# Mutating a nanobody against the growth inhibitor PemK

The target was the growth inhibitor PemK from Pseudonocardiales, possibly a single domain of the full protein. Its binding site combined a loop, nearby strands and a helical face.

Target sequence: MRRGELWRSPSSIRDRVVLLVTSQTLIDQGVTMLYAVEATADDPGPSLLTIPVLVAGQQHWLNIQRGLTRVYRGNLTESYGMAGPAVLEQLDALLRVALDL

Starting nanobody: QVQLQESGGGLVAAGGSLRLSCAASGNNFSIAPMGWYRQAPGKERELVASISGDGTANYADSVKGRFTISRDNAKNTVYLAMASLKPEDTAVYYCAAIALIYRDSGGRARPAKLYWGQGTQVTVSS

Here is the predicted structure of the unmutated complex.
């Protein structure tokens, strides 16, 4: 389990895909609550705070503003692997803008 | 720092076309997403088109099929081709970009900031 990995995260409301953003140090320490960004398959319209990403070959969008969430480690069911380096670079940039870091 | 400079605005008849440009300049930066906002008098600023670093474009419903956003990464420039213009498209158009700033050749931090252009007026006469 790594920062920047895409996971299936089912919920009682809907089947979600999330990209893990919790630091690798905390992930390696076995923390049960992880910060993540939801990836959705619906076209979000124009935004400077969304990032296109492929999930199992299917177009999704990460939304930093609307999709930042927490997930339980134990609720993650399937890995789709790492987001690509271009996605991760954009993610880091947009998180810094959104959180003023 | 990064500066954004818009050009290409002006007066055009309804049904006409315009092409806006936005060039980013500065030292030691790269550009991620770019977009075009517009603000008509008495209205809130709206994002009408955005383009990601990989070239994926998204549009507001009000401009789909009429506006095309594109980018030239070698020139750090984004374009907005506007066709079939309507009086409702009359607004000040602003370029926006999120840029990564490299501090120096050995710097580890890459701060990201949102930058705005000064705006360019587009007026569509009936």
């Amino acid at each position: 389990m790594r920062r920047g990995e895409l996971w299936r995260s089912p919920s009682s409301i809907r089947d979600r895909v999330v990209l893990l953003v919790t630091s690798q140090t905390l992930i390696d320490q076995g923390v049960t609550m992880l910060y993540a960004v939801e990836a959705t398959a619906d076209d979000p319209g124009p935004s400077l705070l969304t990032i296109p990403v492929l999930v199992a070959g299917q177009q999704h969008w990460l939304n930093i503003q609307r999709g930042l969430t927490r997930v339980y480690r134990g609720n993650l069911t399937e890995s789709y692997g790492m987001a690509g380096p271009a996605v991760l670079e954009q993610l880091d940039a947009l998180l810094r803008v959104a959180l003023d870091l | 720092q990064v500066q954004l400079q818009e050009s290409g605005g002006g007066l055009v008849a309804a049904g006409g076309s315009l092409r806006l440009s936005c060039a980013a300049s500065g030292n030691n930066f790269s550009i991620a997403p770019m977009g075009w906002y517009r603000q008509a008098p008495g209205k809130e600023r709206e994002l009408v088109a955005s383009i990601s670093g990989d070239g994926t474009a998204n549009y507001a419903d009000s401009v789909k099929g009429r506006f095309t956003i594109s980018r030239d990464n070698a020139k750090n420039t984004v374009y907005l081709a506007m066709a079939s213009l309507k009086p409702e498209d009359t607004a000040v158009y602003y370029c926006a970009a999120i840029a990564l700033i490299y501090r120096d050749s050995g710097g580890r931090a890459r701060p990201a900031k949102l930058y705005w252009g000064q705006g360019t007026q587009v007026t569509v006469s009936s």

Numbering runs sequentially along each chain, not by an antibody scheme, and residues belong to the nanobody unless assigned to the target. All structures and binding changes were computed, not measured in the lab.

In the starting model, L47, S50 and N58 met the target loop spanning D43 to L49, while S52 and T56 lay against target P52. P33 and I98 shared target L48 and L94, and CDR3 reached the target's helical residues E89, A93 and V97. Each mutant was built on the best design so far.

## K113→R

K113→R made predicted binding no different and was set aside. Lysine and arginine both merely grazed target V97 from this CDR3 position, so the swap preserved both charge and contact.

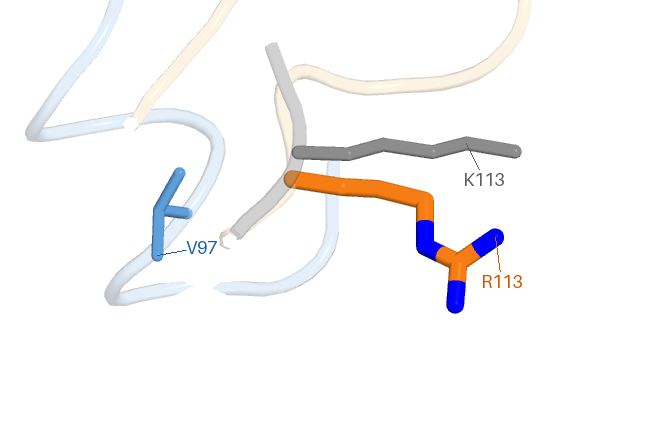
K113→R near target V97, with the old side chain gray, the new one orange and the target blue. Only one of the repeated predictions is pictured each time, with dashes for its possible hydrogen bonds; the text goes by what most predictions agree on, which may be fewer bonds.

## S50→L/D54→I/T56→Y/I98→W

This combination yielded a binder predicted to grip far less firmly, and it was dropped. S50 had hydrogen-bonded to the backbone of target S47, T56 and, faintly, D54 had touched target P52, and I98 had nestled against target L48, L94 and V97.

The mutant could not be placed reliably, so its contacts are unknown. Larger side chains may have crowded the interface, but no single mutation can be blamed.

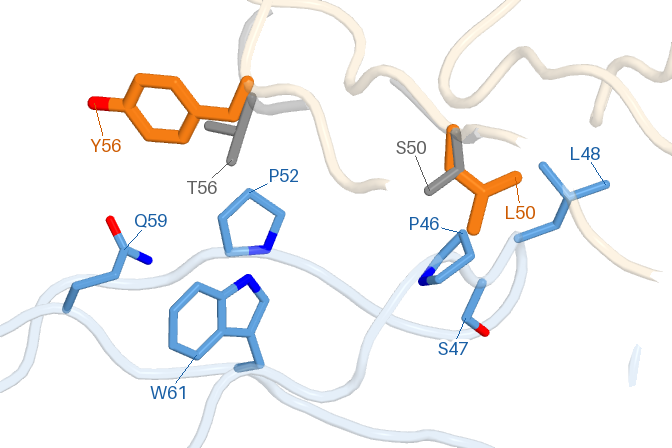
S50→L/T56→Y laid onto the earlier pose, with target P46, S47, L48, P52, Q59 and W61.

## G53→L

Let's talk about G53→L. It helped predicted binding and was carried forward. Glycine in CDR2 had hardly reached target Q90, whereas leucine rested against it. Glutamine has a polar tip but a hydrocarbon stem, which may have offered leucine a useful surface.

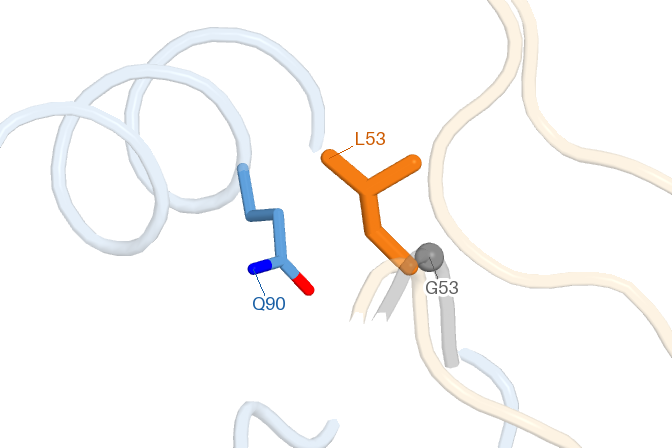
G53→L beside target Q90.

## S30→K/A32→L/T56→I

According to the model, these mutations likely enhanced binding, and all three were kept. In CDR1, K30 turned serine's faint contact with target E89 into a salt bridge. L32 skimmed target Q90, as alanine had, and also target A93. In CDR2, I56 retained target P52 and added target W61.

Both the charge pairing and the wider nonpolar contact were plausible gains, though their contributions were not separated.

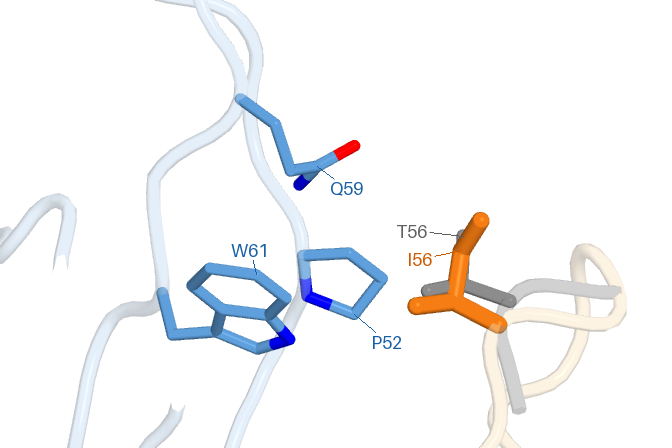
T56→I with target P52, Q59 and W61.

## R108→P

Grafting R108→P onto the best design so far left its predicted grip unchanged, and it was not kept. Neither residue made lasting contact with the target, which probably explains why this CDR3 position tolerated so different a side chain.

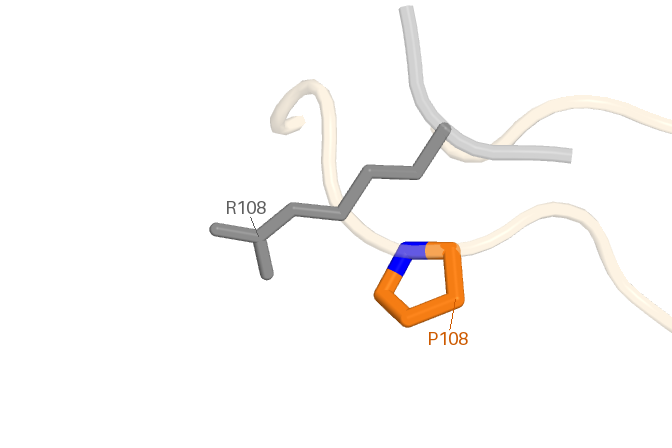
R108→P, with no target residue close enough to draw.

## N58→I

N58→I made predicted binding weaker, so asparagine stayed. From CDR2, it had hydrogen-bonded to target D43 and lain against target P44 and G45. Isoleucine added contacts with target P46 and W61 but could not form the hydrogen bond, and S50 lost its packing against target S47. The extra nonpolar contact apparently did not repay those losses.

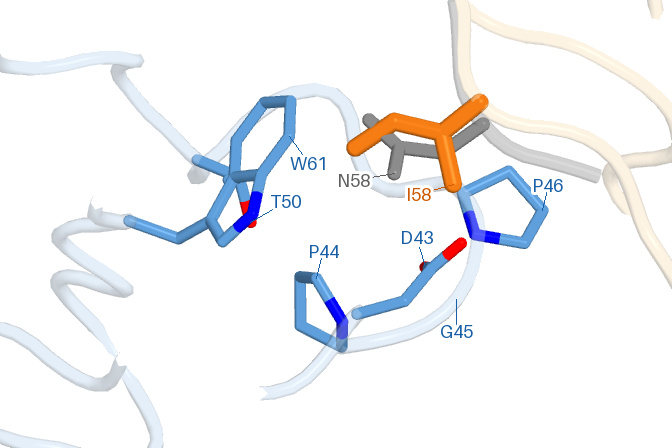
N58→I with target D43, P44, G45, P46 and W61.

## K30→S/L32→A/I56→T/L100→Y

These mutations yielded a binder expected to hold far less firmly than the best design so far, and they were discarded. Three restored starting residues, removing the salt bridge to target E89, the light touch on target A93 and the contact with target W61. In CDR3, Y100 met target A93 as well as E89, leucine's partner. Undoing an earlier gain probably mattered, but tyrosine's share was unclear.

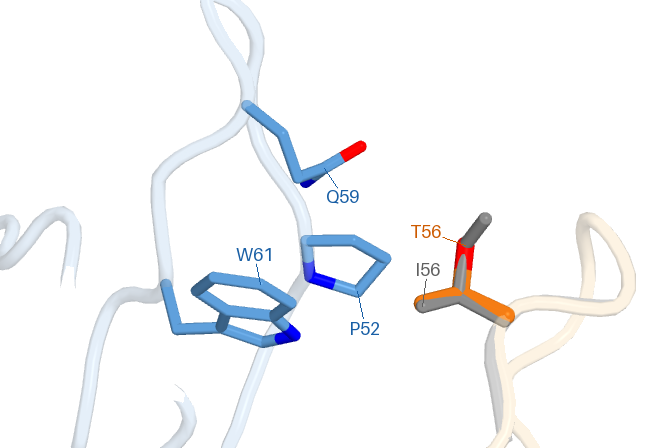
I56→T with target P52, Q59 and W61.

## L32→K

Consider L32→K. It hurt predicted binding and was rejected. Leucine had only brushed target Q90 and A93, while lysine pressed against target A93 and formed a salt bridge with target E89. L53 gained contacts too, but K30 lost its own bridge. The two lysines may have competed for one carboxylate, so the charge pair merely moved.

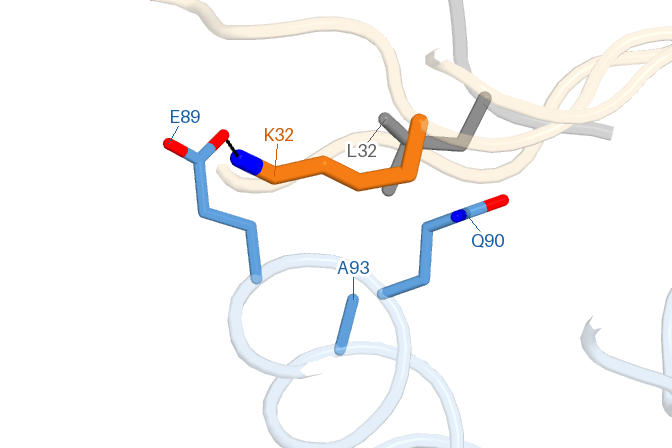
L32→K with target E89, Q90 and A93.

## P33→V/M34→P/Y102→G

By the model's account, this trio likely diminished binding greatly, and it was dropped. In CDR1, valine kept proline's contact with target L48 but lost target L94, while position 34 remained at the fringe of target L48. In CDR3, glycine erased Y102's hydrogen bond to target E89.

New backbone hydrogen bonds elsewhere did not compensate. Proline at 34 may also have distorted the nanobody's own backbone.

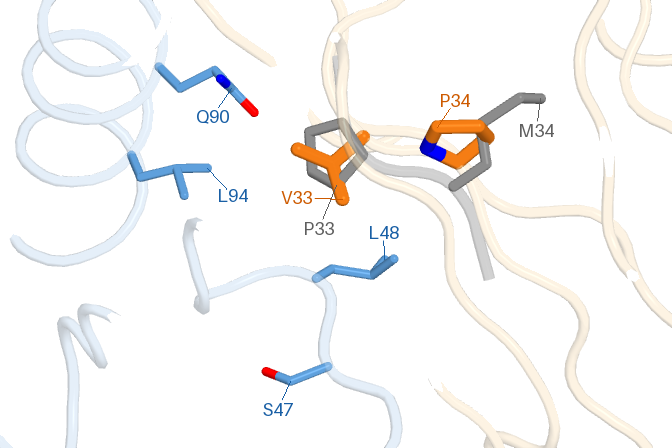
P33→V/M34→P with target S47, L48, Q90 and L94.

## G35→E/N58→F/Y102→F

Grafting these onto the best design so far loosened its predicted grip sharply, and none was retained. No trustworthy binding arrangement emerged. Phenylalanine side chains could not reproduce the hydrogen bonds from N58 to target D43 or from Y102 to target E89. Glutamate also put a charge where G35 had bordered the hydrophobic target L48. Any of these could have contributed.

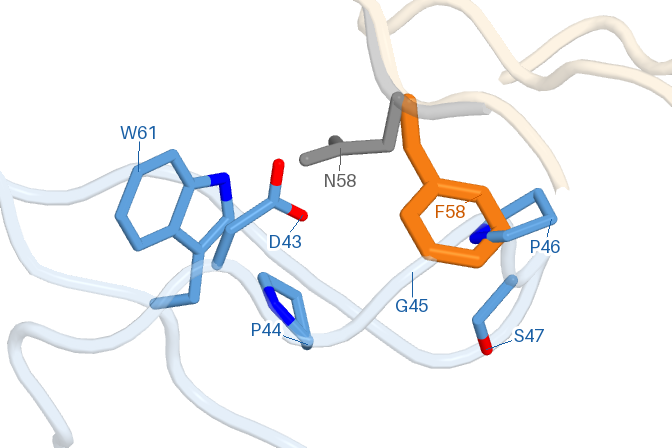
N58→F laid onto the earlier pose, with target D43 through S47 and W61.

## L100→I/R110→P/A112→P/K113→R

These CDR3 mutations made predicted binding stronger, and all were carried forward. Where A112 had met only target A93, proline spanned target A93, R96 and V97. The other contacts held steady: I100 lay against target E89, P110 had no stable partner, and R113 grazed target V97.

Proline's compact ring seemed to suit the helical face, and the prolines may have stiffened CDR3, but this mutant alone could not assign credit.

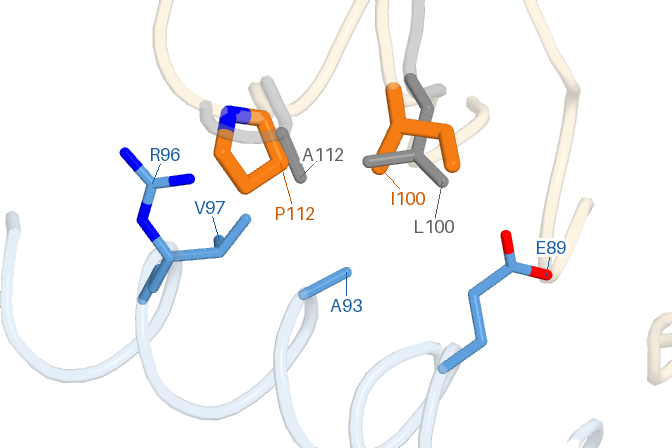
A112→P/L100→I with target E89, A93, R96 and V97.

## P112→K

P112→K yielded a binder modelled to grip less firmly, so proline stayed. Lysine found no steady partner, giving up target A93, R96 and V97. Distant contacts vanished too: framework Y37 with target L48, I56 with target W61, and the salt bridge from framework K64 to target D43. This suggested that P112 helped seat the whole nanobody.

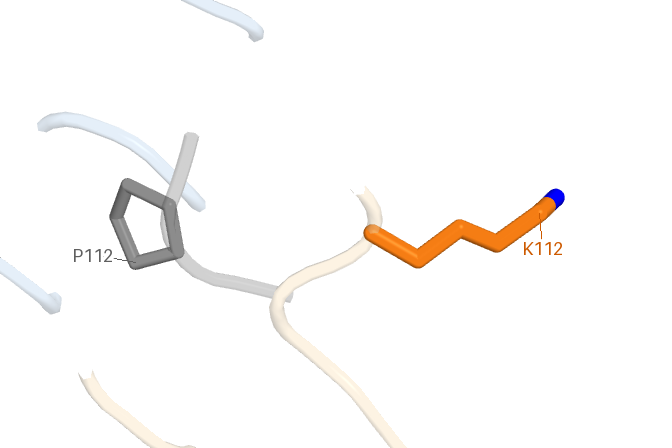
P112→K, with the old binder laid onto the new pose and no target residue close enough to draw.

## K30→S/I56→T/I100→Y/P112→A

Now take this set of four. It hurt predicted binding and was not adopted. S30 lost the bridge to target E89, and A112 kept only target A93, although T56 still reached target P52 and W61. Y100 hydrogen-bonded to the backbone of target E89 and A93, while Y102 lost its bond to target E89. The losses along the helix presumably outweighed the new bonds.

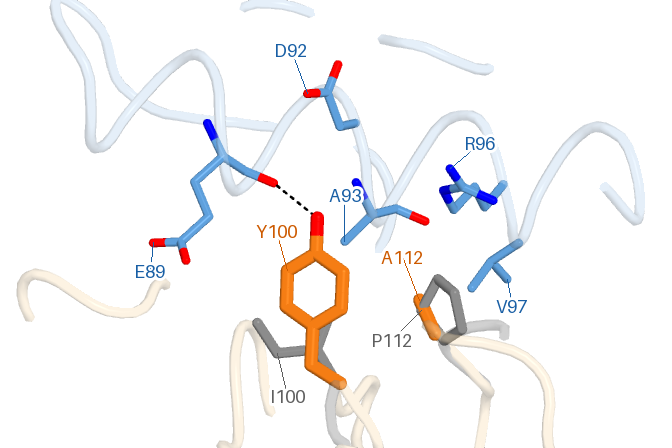
P112→A/I100→Y with target E89, D92, A93, R96 and V97.

## P112→Y

From what the model said, P112→Y likely diminished binding by a wide margin, and it was rejected. Tyrosine kept target A93 and R96 but missed target V97. Meanwhile L32, Y37 and I56 lost their packing against target Q90, L48 and W61, respectively. As with lysine, a larger side chain without proline's backbone constraint seemed to unsettle the wider interface.

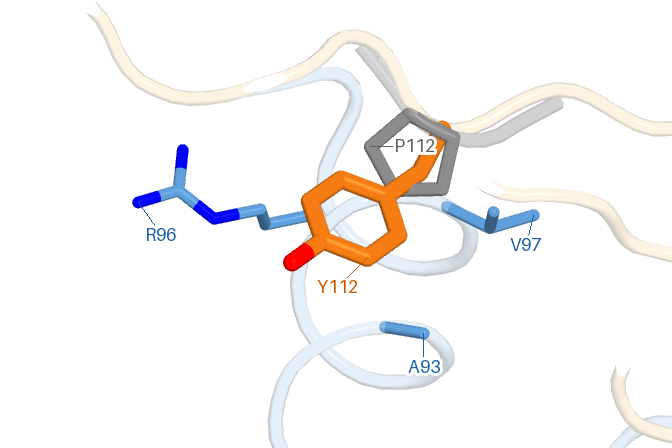
P112→Y with target A93, R96 and V97.

## K30→R/S50→R/L53→G

Adding these to the best design so far greatly loosened its computed grip, and they were discarded. R30 preserved the bridge to target E89, but G53 surrendered target Q90. R50 kept the backbone bond to target S47 and reached target L48 and T50, while leaving target P46. L32, I56 and K64 also lost contacts. Arginine's bulk may have displaced the nanobody, compounding the removal of a helpful leucine.

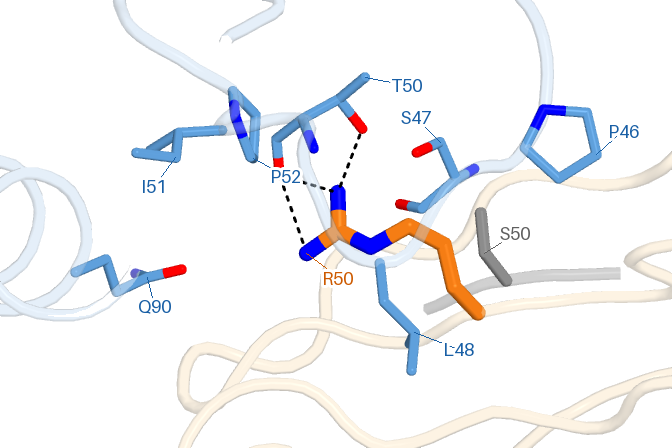
S50→R with target residues including P46, S47, L48 and T50.

## N58→R/Y59→F/L114→F

This trio made predicted binding weaker and was left behind. R58 replaced the hydrogen bond to target D43 with a salt bridge and added target P46 and W61. F59 stayed peripheral, and F114 in CDR3 went from leucine's slight touch on target L48 to packing against target L48 and V97.

However, K64 lost its bridge to target D43, Y37 lost target L48, and P33 lost target L94. The new contacts appeared to come at the expense of existing ones.

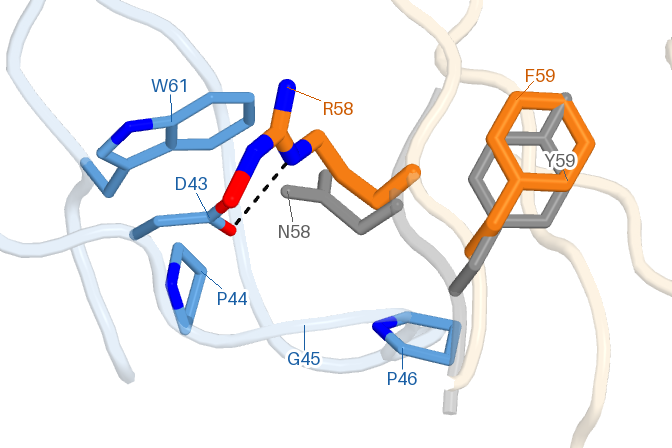
N58→R/Y59→F with target D43, P44, G45, P46 and W61.

## I100→Y

I100→Y yielded a binder predicted to hold less firmly, so isoleucine remained. Tyrosine exchanged packing against target E89 for a hydrogen bond to it. Although K30 and N58 gained contacts, L32, Y37 and I56 lost theirs with target Q90, L48 and W61. The large ring may have shifted the fit.

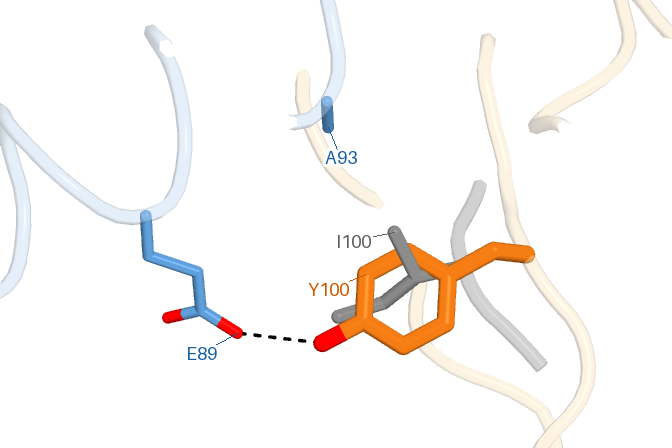
I100→Y with target E89 and A93.

## The resulting design

The best design overall carried S30→K/A32→L/G53→L/T56→I/L100→I/R110→P/A112→P/K113→R and was predicted to bind far better than the start, with a confidently modelled interface.

Final nanobody: QVQLQESGGGLVAAGGSLRLSCAASGNNFKILPMGWYRQAPGKERELVASISLDGIANYADSVKGRFTISRDNAKNTVYLAMASLKPEDTAVYYCAAIAIIYRDSGGRAPPPRLYWGQGTQVTVSS

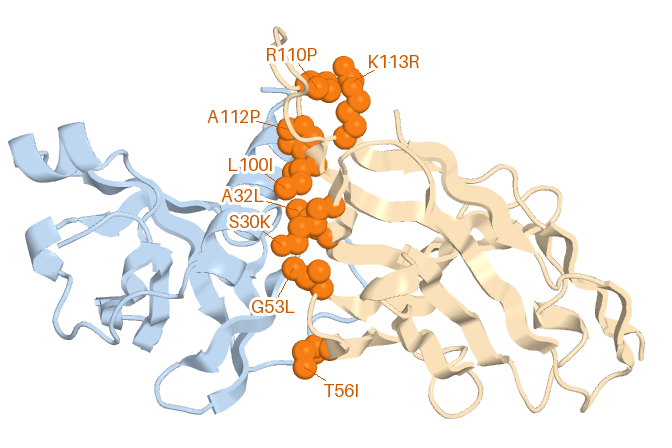
The final complex, with the target pale blue, the nanobody pale orange and mutated side chains as orange spheres.

## What this target wants from a binder

Along the target's helix, the predictions favor a compact proline at 112 and leucine at 53. Around target E89, they favor the combination of a positive charge at 30, an aliphatic residue at 100 and a hydrogen-bonding tyrosine at 102.

The favored design covers target L48 with P33, Y37 and I98, and target P52 and W61 with nonpolar I56. At the target's loop, it keeps small, polar S50 and N58, with K64 opposite target D43.

The predictions argue against lysine at 32, isoleucine at 58, tyrosine at 100, and lysine or tyrosine at 112. Bulk at 50 also looks risky, though it was tested only in combinations. Above all, they favor new contacts that leave the existing ones in place.